Designing a minibinder against a bacterial DUF4286 domain-containing protein

Target sequence: MNLYEIWVDLAPGAKDRELISAIQNWLDHHVQNQTIETYRISRRKFGFGFAPLGEFHITIETSDLAQLDAAFSLTATRTGDVEHLHREVYSRVTNYHAALYRDFPDPQDMR

Starting binder sequence: GPEEKRERVYAFIRDARRFIRRLMAYDKRIAELLGRDPAAAEELKAEKFEWAERDWRLIQEKL

Backbone model:
């Protein structure tokens, strides 16, 4: 798997449950379109973490870079439902950081 | 403002797509070299790493 890791904070005035619902609506659309395999949402516990990164952590799993490219391409269409789902997320977040990880050891090295 | 944020978000999406596609091109070329010229493959991996670290930071800073 490739792991696209995202950290964000709530934007001023945004509500945590509304953000989570928006992320679920957005990423469920990607799962339904097969542009991602799955996702996980987590929240920093008791401030225990690296302070520059946001309170909410989203892990997006794709089988390869081609699937990750397809996810970004779907977003880039900016079609009505796609843009609405995306706007419901990005309007509620600040302090966005992302990194790309992969499963290790590599699957081809596992025998 | 909301319209400014929307513009920055879609500029980021455009740049992230291009970045991912370049990663794919690097990985394809590295795979082609591995069995034939392992030293060249290692050089290209190092080039990919340096480029990816620099370029991703610049893309994200614009957001």
């Amino acid at each position: 798997m490739n792991l696209y890791e995202i950290w964000v904070d709530l934007a001023p005035g945004a509500k945590d449950r509304e953000l989570i619902s928006a992320i679920q609506n957005w990423l469920d659309h990607h799962v339904q379109n097969q542009t991602i395999e799955t996702y996980r949402i987590s929240r920093r516990k008791f401030g225990f973490g690296f302070a520059p990164l946001g309170e909410f952590h989203i892990t997006i799993e794709t089988s390869d870079l081609a699937q990750l490219d397809a996810a970004f391409s779907l977003t880039a269409t900016r079609t009505g439902d796609v843009e609405h789902l995306h706007r419901e997320v990005y309007s509620r977040v600040t302090n966005y950081h992302a990194a790309l990880y992969r499963d290790f050891p590599d699957p081809q090295d596992m025998r | 403002g909301p319209e400014e944020k929307r513009e920055r978000v879609y500029a980021f999406i455009r740049d992230a797509r291009r970045f991912i596609r370049r990663l794919m091109a690097y990985d394809k070329r590295i795979a082609e070299l591995l069995g034939r010229d392992p030293a060249a493959a290692e050089e290209l991996k190092a080039e990919k790493f340096e480029w990816a670290e620099r370029d991703w930071r610049l893309i994200q800073e614009k957001l």

The structures here are computer models, so every effect on binding is a prediction rather than a measurement.

What happens with histidine in place of Arg6, isoleucine in place of Val9 and aspartate in place of Tyr10 on the binder's first helix? Arg6 forms a salt bridge with the target's Glu83, and both Arg6 and Val9 rest against its Tyr90. Tyr10 touches target Arg78 and Glu83 and hydrogen-bonds to His86. Computed binding goes down sharply, so the starting binder remains the working design. Ile9 still reaches Tyr90, but His6 and Asp10 both engage only Arg78. Their new polar bonds apparently cannot replace the links to Glu83 and His86, though no single mutation can be blamed.

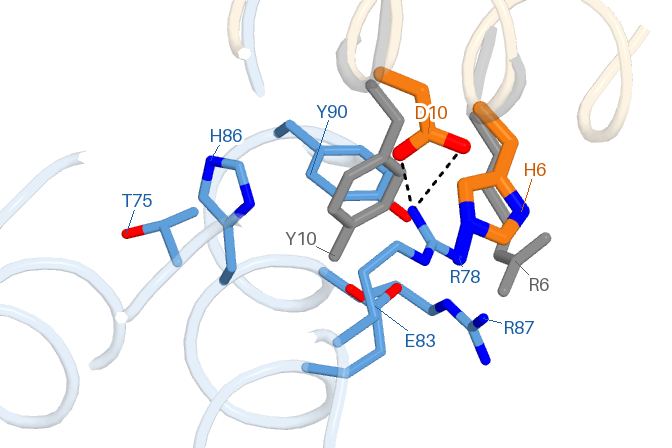
Histidine in place of Arg6 and aspartate in place of Tyr10 near target Arg78, Glu83, His86 and Tyr90, with old side chains gray, new ones orange and target residues blue. The close-ups each come from a single predicted structure, whose polar contacts are dashed; some don't hold up in repeat predictions, and the text doesn't count them.

How does the binder fare with proline in place of Leu23, a first-helix residue touching the target's Leu65? This candidate is expected to be a much weaker binder and is dropped. Pro23 still meets Leu65, but the binder's Tyr10 loses its hydrogen bond to target His86. Proline lacks a backbone amide hydrogen and probably distorts the helix that carries most of the interface.

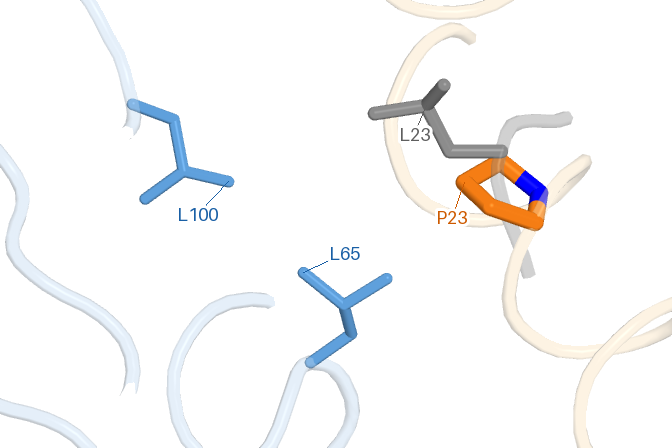
Proline in place of Leu23, with target Leu65 and Leu100.

What about tyrosine in place of the binder's Arg21, which forms a salt bridge with target Asp69 and a hydrogen bond with Ser73? The modelled interface deteriorates, and Arg21 stays. Tyr21 hydrogen-bonds to Asp69 but misses Ser73, while the binder's Arg17 takes over the salt bridge and leaves target Ala76. A neutral ring seems a poorer partner for this acidic spot than arginine.

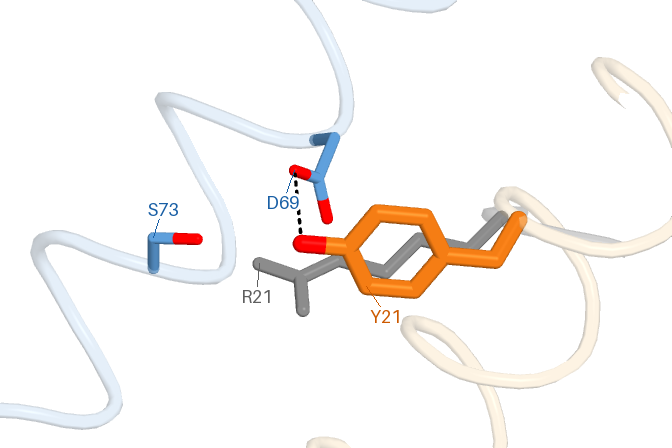
Tyrosine in place of Arg21, with target Asp69 and Ser73.

What follows from methionine in place of Arg6, lysine in place of Arg17 and lysine in place of Gln60? Besides Arg6's salt bridge, this involves Arg17, which lies against target Phe72 and Ala76 and hydrogen-bonds to Ser73. Gln60, on the second helix, touches target His97 and hydrogen-bonds to the backbone of Ala98. The combination is expected to reduce affinity greatly and is discarded. Met6 keeps only Tyr90, Lys17 loses Ala76 and its hydrogen bond, and Lys60 makes no lasting contact. The binder's Trp56 also loses its hold on target Tyr4 and its hydrogen bond to the Ala98 backbone, so the damage is probably spread over both helices.

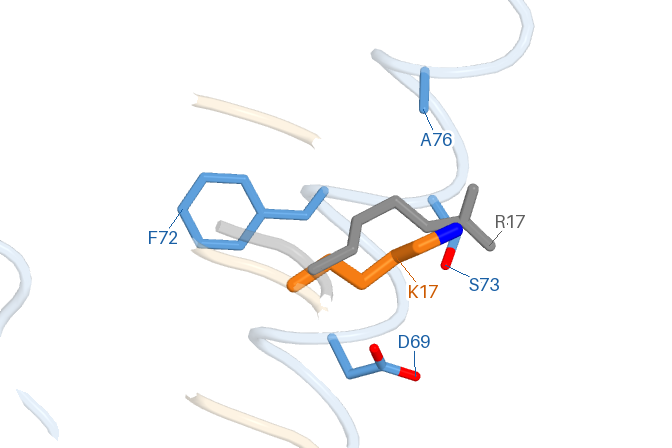
Lysine in place of Arg17, with target Asp69, Phe72, Ser73 and Ala76.

How do phenylalanine in place of Arg6, arginine in place of Phe12 and glutamate in place of Gln60 work together? The original residues meet the target's Glu83 and Tyr90, its Tyr96, and its His97 and Ala98, respectively. Computed binding falls steeply, and the candidate is set aside. The model cannot place this binder reliably, so its contacts are unknown. Removing a salt bridge while putting charges near the target's rings is a plausible cause.

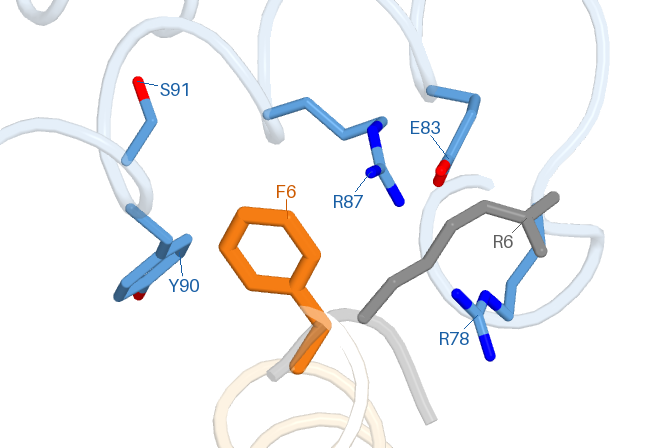
Phenylalanine in place of Arg6, with target Arg78, Glu83, Arg87, Tyr90 and Ser91.

What does methionine in place of Gln60 do on its own, given that the glutamine touches target His97 and bonds to the Ala98 backbone? The modelled interface improves, and this candidate becomes the working design. Met60 gives up the hydrogen bond but lies against both Tyr96 and His97, while the binder's Phe12 gains contact with target Phe72. A flexible, nonpolar side chain likely suits these rings better than a polar one.

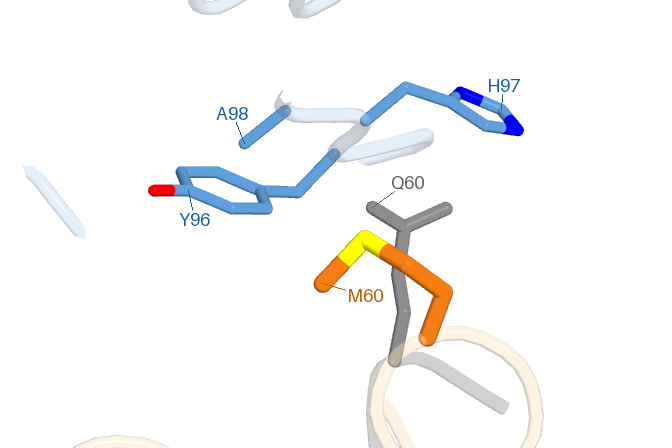
Methionine in place of Gln60, with target Tyr96, His97 and Ala98.

How does tyrosine in place of Arg17 affect binding, where the arginine spans target Phe72, Ser73 and Ala76 and hydrogen-bonds to the serine? It is expected to reduce affinity, so Arg17 is retained. Tyr17 only grazes target Asp69, Phe72 and Ser73, and the binder's Tyr10 loses its bond to target His86. A rigid ring probably cannot follow this surface as arginine's long chain does.

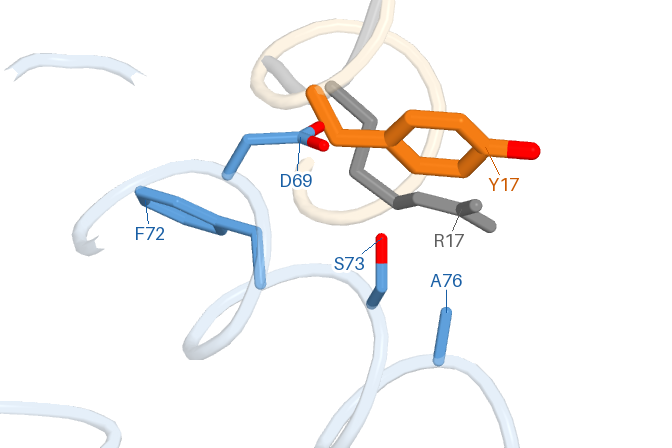
Tyrosine in place of Arg17, with target Asp69, Phe72, Ser73 and Ala76.

What is the effect of alanine in place of the binder's Ile13, which sits among target Phe72, Thr75, Ala76 and His86? Computed binding goes down a long way, and the mutation is rejected. Ala13 reaches only Ala76. The binder's Tyr10 trades its hydrogen bond to target His86 for one to Glu83, and its Glu7 pairs with target Arg78. These additions apparently cannot offset the hollow left by the missing isoleucine.

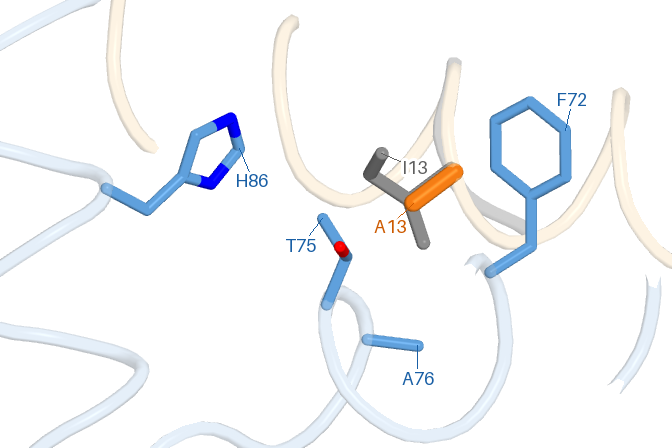
Alanine in place of Ile13, with target Phe72, Thr75, Ala76 and His86.

What comes of glutamate in place of Tyr10, asparagine in place of Phe12 and phenylalanine in place of Leu63? In the working design, Tyr10 meets target Arg78 and His86, Phe12 meets Phe72 and Tyr96, and Leu63, at the binder's end, also meets Tyr96. The modelled interface deteriorates badly, so none is kept. Phe63 still contacts Tyr96, but Glu10 retains only Arg78, Asn12 just brushes Tyr96, and the binder's Ile13 loses Phe72. Exchanging the rings at 10 and 12 for smaller polar groups is the likeliest cost.

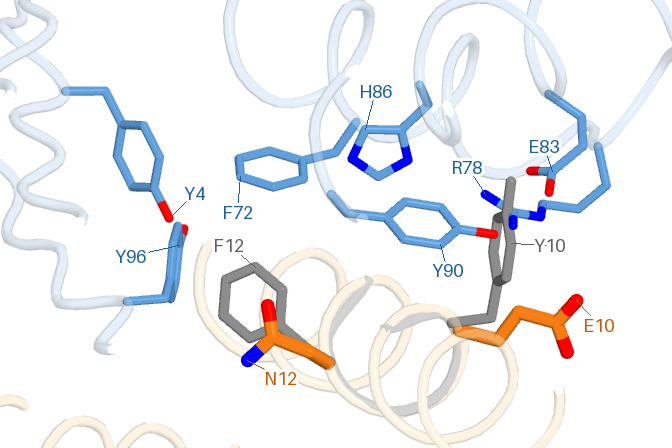
Glutamate in place of Tyr10 and asparagine in place of Phe12, with target residues including Phe72, Arg78, His86 and Tyr96.

What changes with glutamine in place of Lys48, a second-helix residue with no lasting hold on the target? Computed binding is essentially unchanged, and the working design stands. Gln48 also stays clear of the target, which probably explains the result, although the binder's Trp56 and Met60 lose some contact with target Ala98 and His97, respectively.

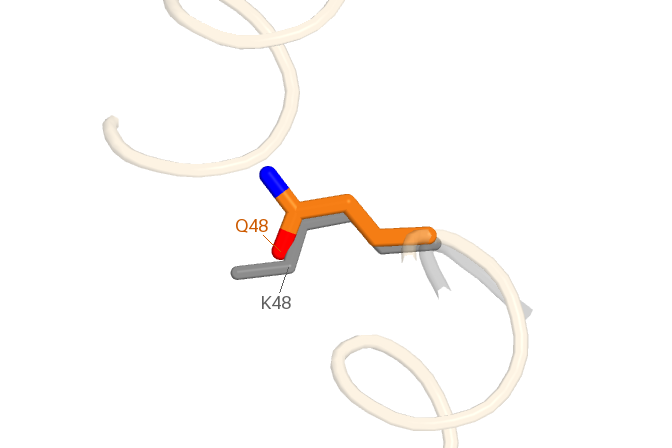
Glutamine in place of Lys48, with no target residue near enough to show.

How does the binder respond to isoleucine in place of Arg17 and glutamine in place of Ile20? Arg17 lies across target Phe72, Ser73 and Ala76, while Ile20 nestles against Leu65, Leu68, Asp69 and Phe72. A far weaker binder is expected, and the pair is dropped. The model finds no trustworthy placement for it. Losing the hydrogen bond to Ser73 and putting an amide into a largely nonpolar patch could both contribute.

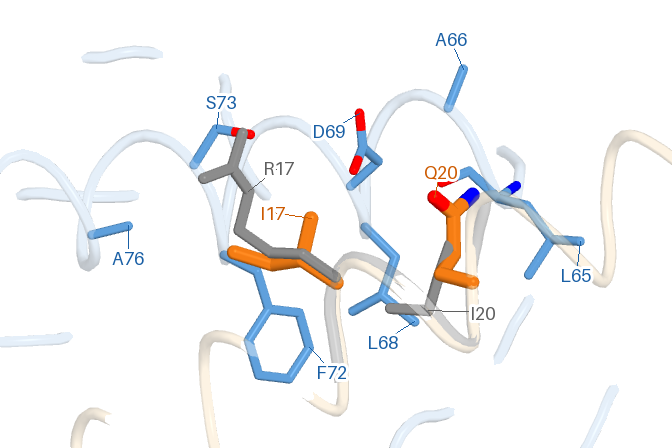
Isoleucine in place of Arg17 and glutamine in place of Ile20, overlaid on the earlier design's pose, with target residues including Leu65, Leu68, Phe72 and Ser73.

What if leucine stands in place of both Arg6, which meets target Glu83 and Tyr90, and Phe12, which meets Phe72 and Tyr96? This is expected to reduce affinity severely, and neither mutation is carried forward. Leu6 keeps only Tyr90 and Leu12 only Tyr96, while the binder's Met60 slips off Tyr96. Leucine cannot form a salt bridge and is smaller than phenylalanine, and either shortfall may matter.

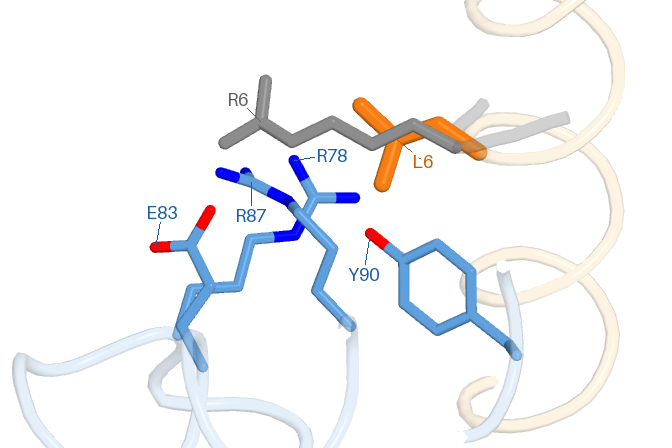
Leucine in place of Arg6, with target Arg78, Glu83, Arg87 and Tyr90.

What results from arginine in place of Glu43 and glutamate in place of Asp55, second-helix residues that make no persistent contact with the target? Computed binding goes up, and both mutations join Met60 in the working design. Neither new residue engages the target, so contacts do not explain the gain. Glutamate's greater liking for helices or the shift in overall charge might contribute.

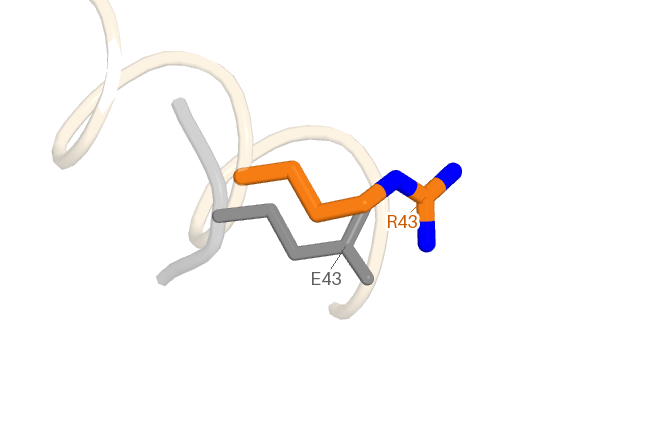
Arginine in place of Glu43, with no target residue near enough to show.

How do leucine in place of Phe19, alanine in place of Leu34 and glutamate in place of Lys48 play out, when none of the originals holds the target consistently? The set is expected to enhance affinity, and all three enter the working design. Leu19 and Glu48 remain off the interface, and Ala34 just skims target Gln108. However, the binder's Lys45 now forms salt bridges with target Asp106 and Asp109, while its Glu42 comes close to Asp109. The mutations may together let this part of the binder settle nearer the target's acidic tail.

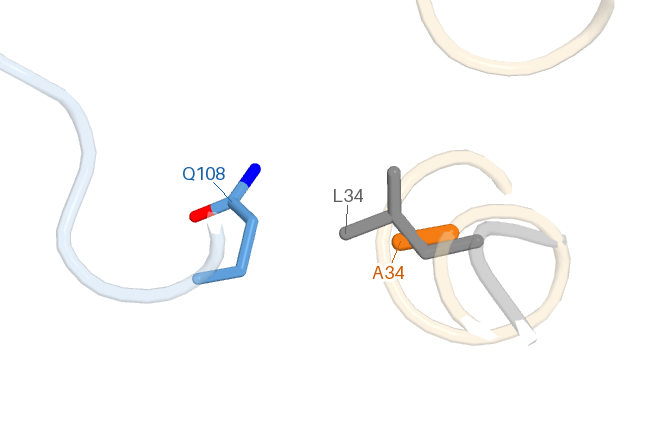
Alanine in place of Leu34 near target Gln108, with the previous binder overlaid on the new pose.

What about alanine in place of the binder's Glu42, whose negative charge sits near that of target Asp109? Computed binding stays about level, so Glu42 remains. Ala42 removes the like-charge pairing but adds no contact. The repulsion was probably mild, perhaps being screened by water or the nearby Lys45 of the binder.

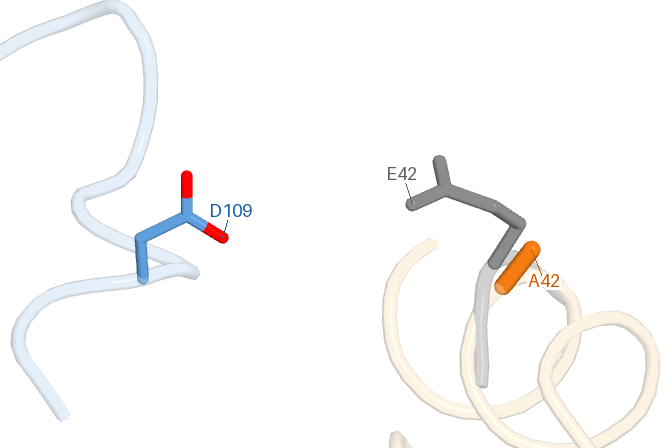
Alanine in place of Glu42, with target Asp109.

What is the outcome with leucine in place of Ile13 and asparagine in place of Leu63? Ile13 fits among target Phe72, Thr75, Ala76 and His86, and Leu63 leans on Tyr96. This candidate is expected to be a weaker binder and is not adopted. Leu13 misses His86, as the binder's Tyr10 now does too, and Asn63 lets go of Tyr96. Either the altered branching at 13 or the lost nonpolar contact at 63 could be responsible.

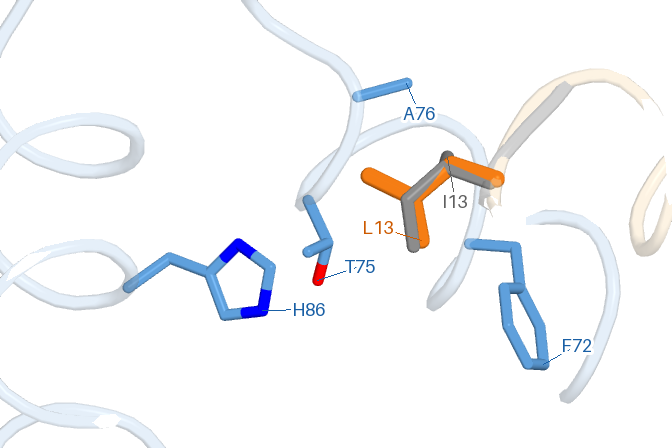
Leucine in place of Ile13, with target Phe72, Thr75, Ala76 and His86.

How does phenylalanine in place of Ile13 suit that same pocket of target Phe72, Thr75, Ala76 and His86? The modelled interface deteriorates, and Ile13 stays. Phe13 touches the same residues, but the binder's Tyr10 loses target His86 and its Phe12 loses Phe72, despite new polar bonds to target Arg78. The ring probably crowds its neighbours. Smaller, larger and differently branched replacements all cost Tyr10 its bond to His86, suggesting that shape matters here.

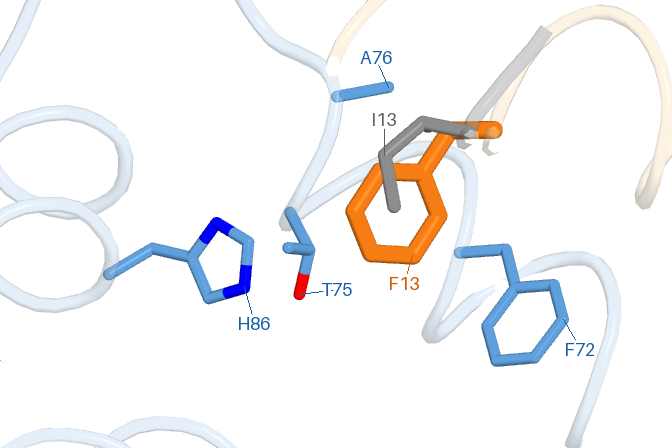
Phenylalanine in place of Ile13, with target Phe72, Thr75, Ala76 and His86.

The best design overall carries Leu19, Ala34, Arg43, Glu48, Glu55 and Met60. Its interface is modelled with confidence, and it is expected to be a much stronger binder than the starting design.

Final binder sequence: GPEEKRERVYAFIRDARRLIRRLMAYDKRIAELAGRDPAAAERLKAEEFEWAEREWRLIMEKL

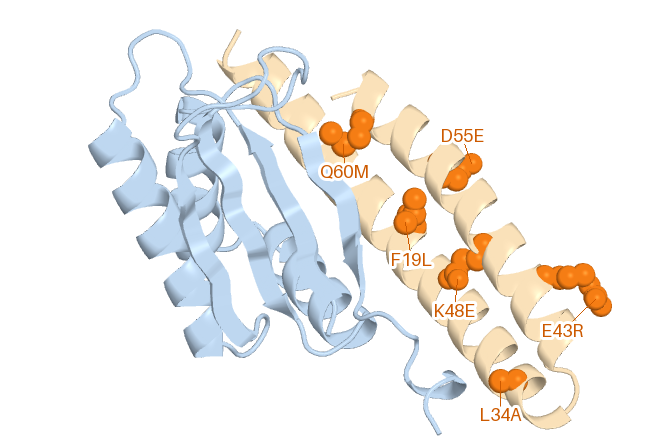
The final complex, with the target pale blue, the binder pale orange and the side chains that differ from the start as orange spheres.

Against this target, the predictions favor an unbroken first helix with a well-fitted nonpolar face: isoleucine at 13 in the pocket by target Phe72 and His86, isoleucine at 20 by Leu65 and Leu68, and phenylalanine at 12 between Phe72 and Tyr96. Around that face they favor arginine at 17 for target Ser73, arginine at 21 for Asp69, arginine at 6 for Glu83 and tyrosine at 10 for His86. Positions 6, 10, 12 and 20 were changed only in combinations, so their individual importance is less certain.

On the second helix and beyond, the models favor methionine at 60 against target Tyr96 and His97. It is accompanied by Trp56 against target Tyr4 and Ala98, Leu63 against Tyr96, and Lys45 paired with Asp106 and Asp109, and changes outside the direct contacts can also raise computed binding. The predictions argue against proline within the first helix, resizing residue 13, tyrosine at 17 or 21, and combinations that remove Arg6 or make the nonpolar face polar.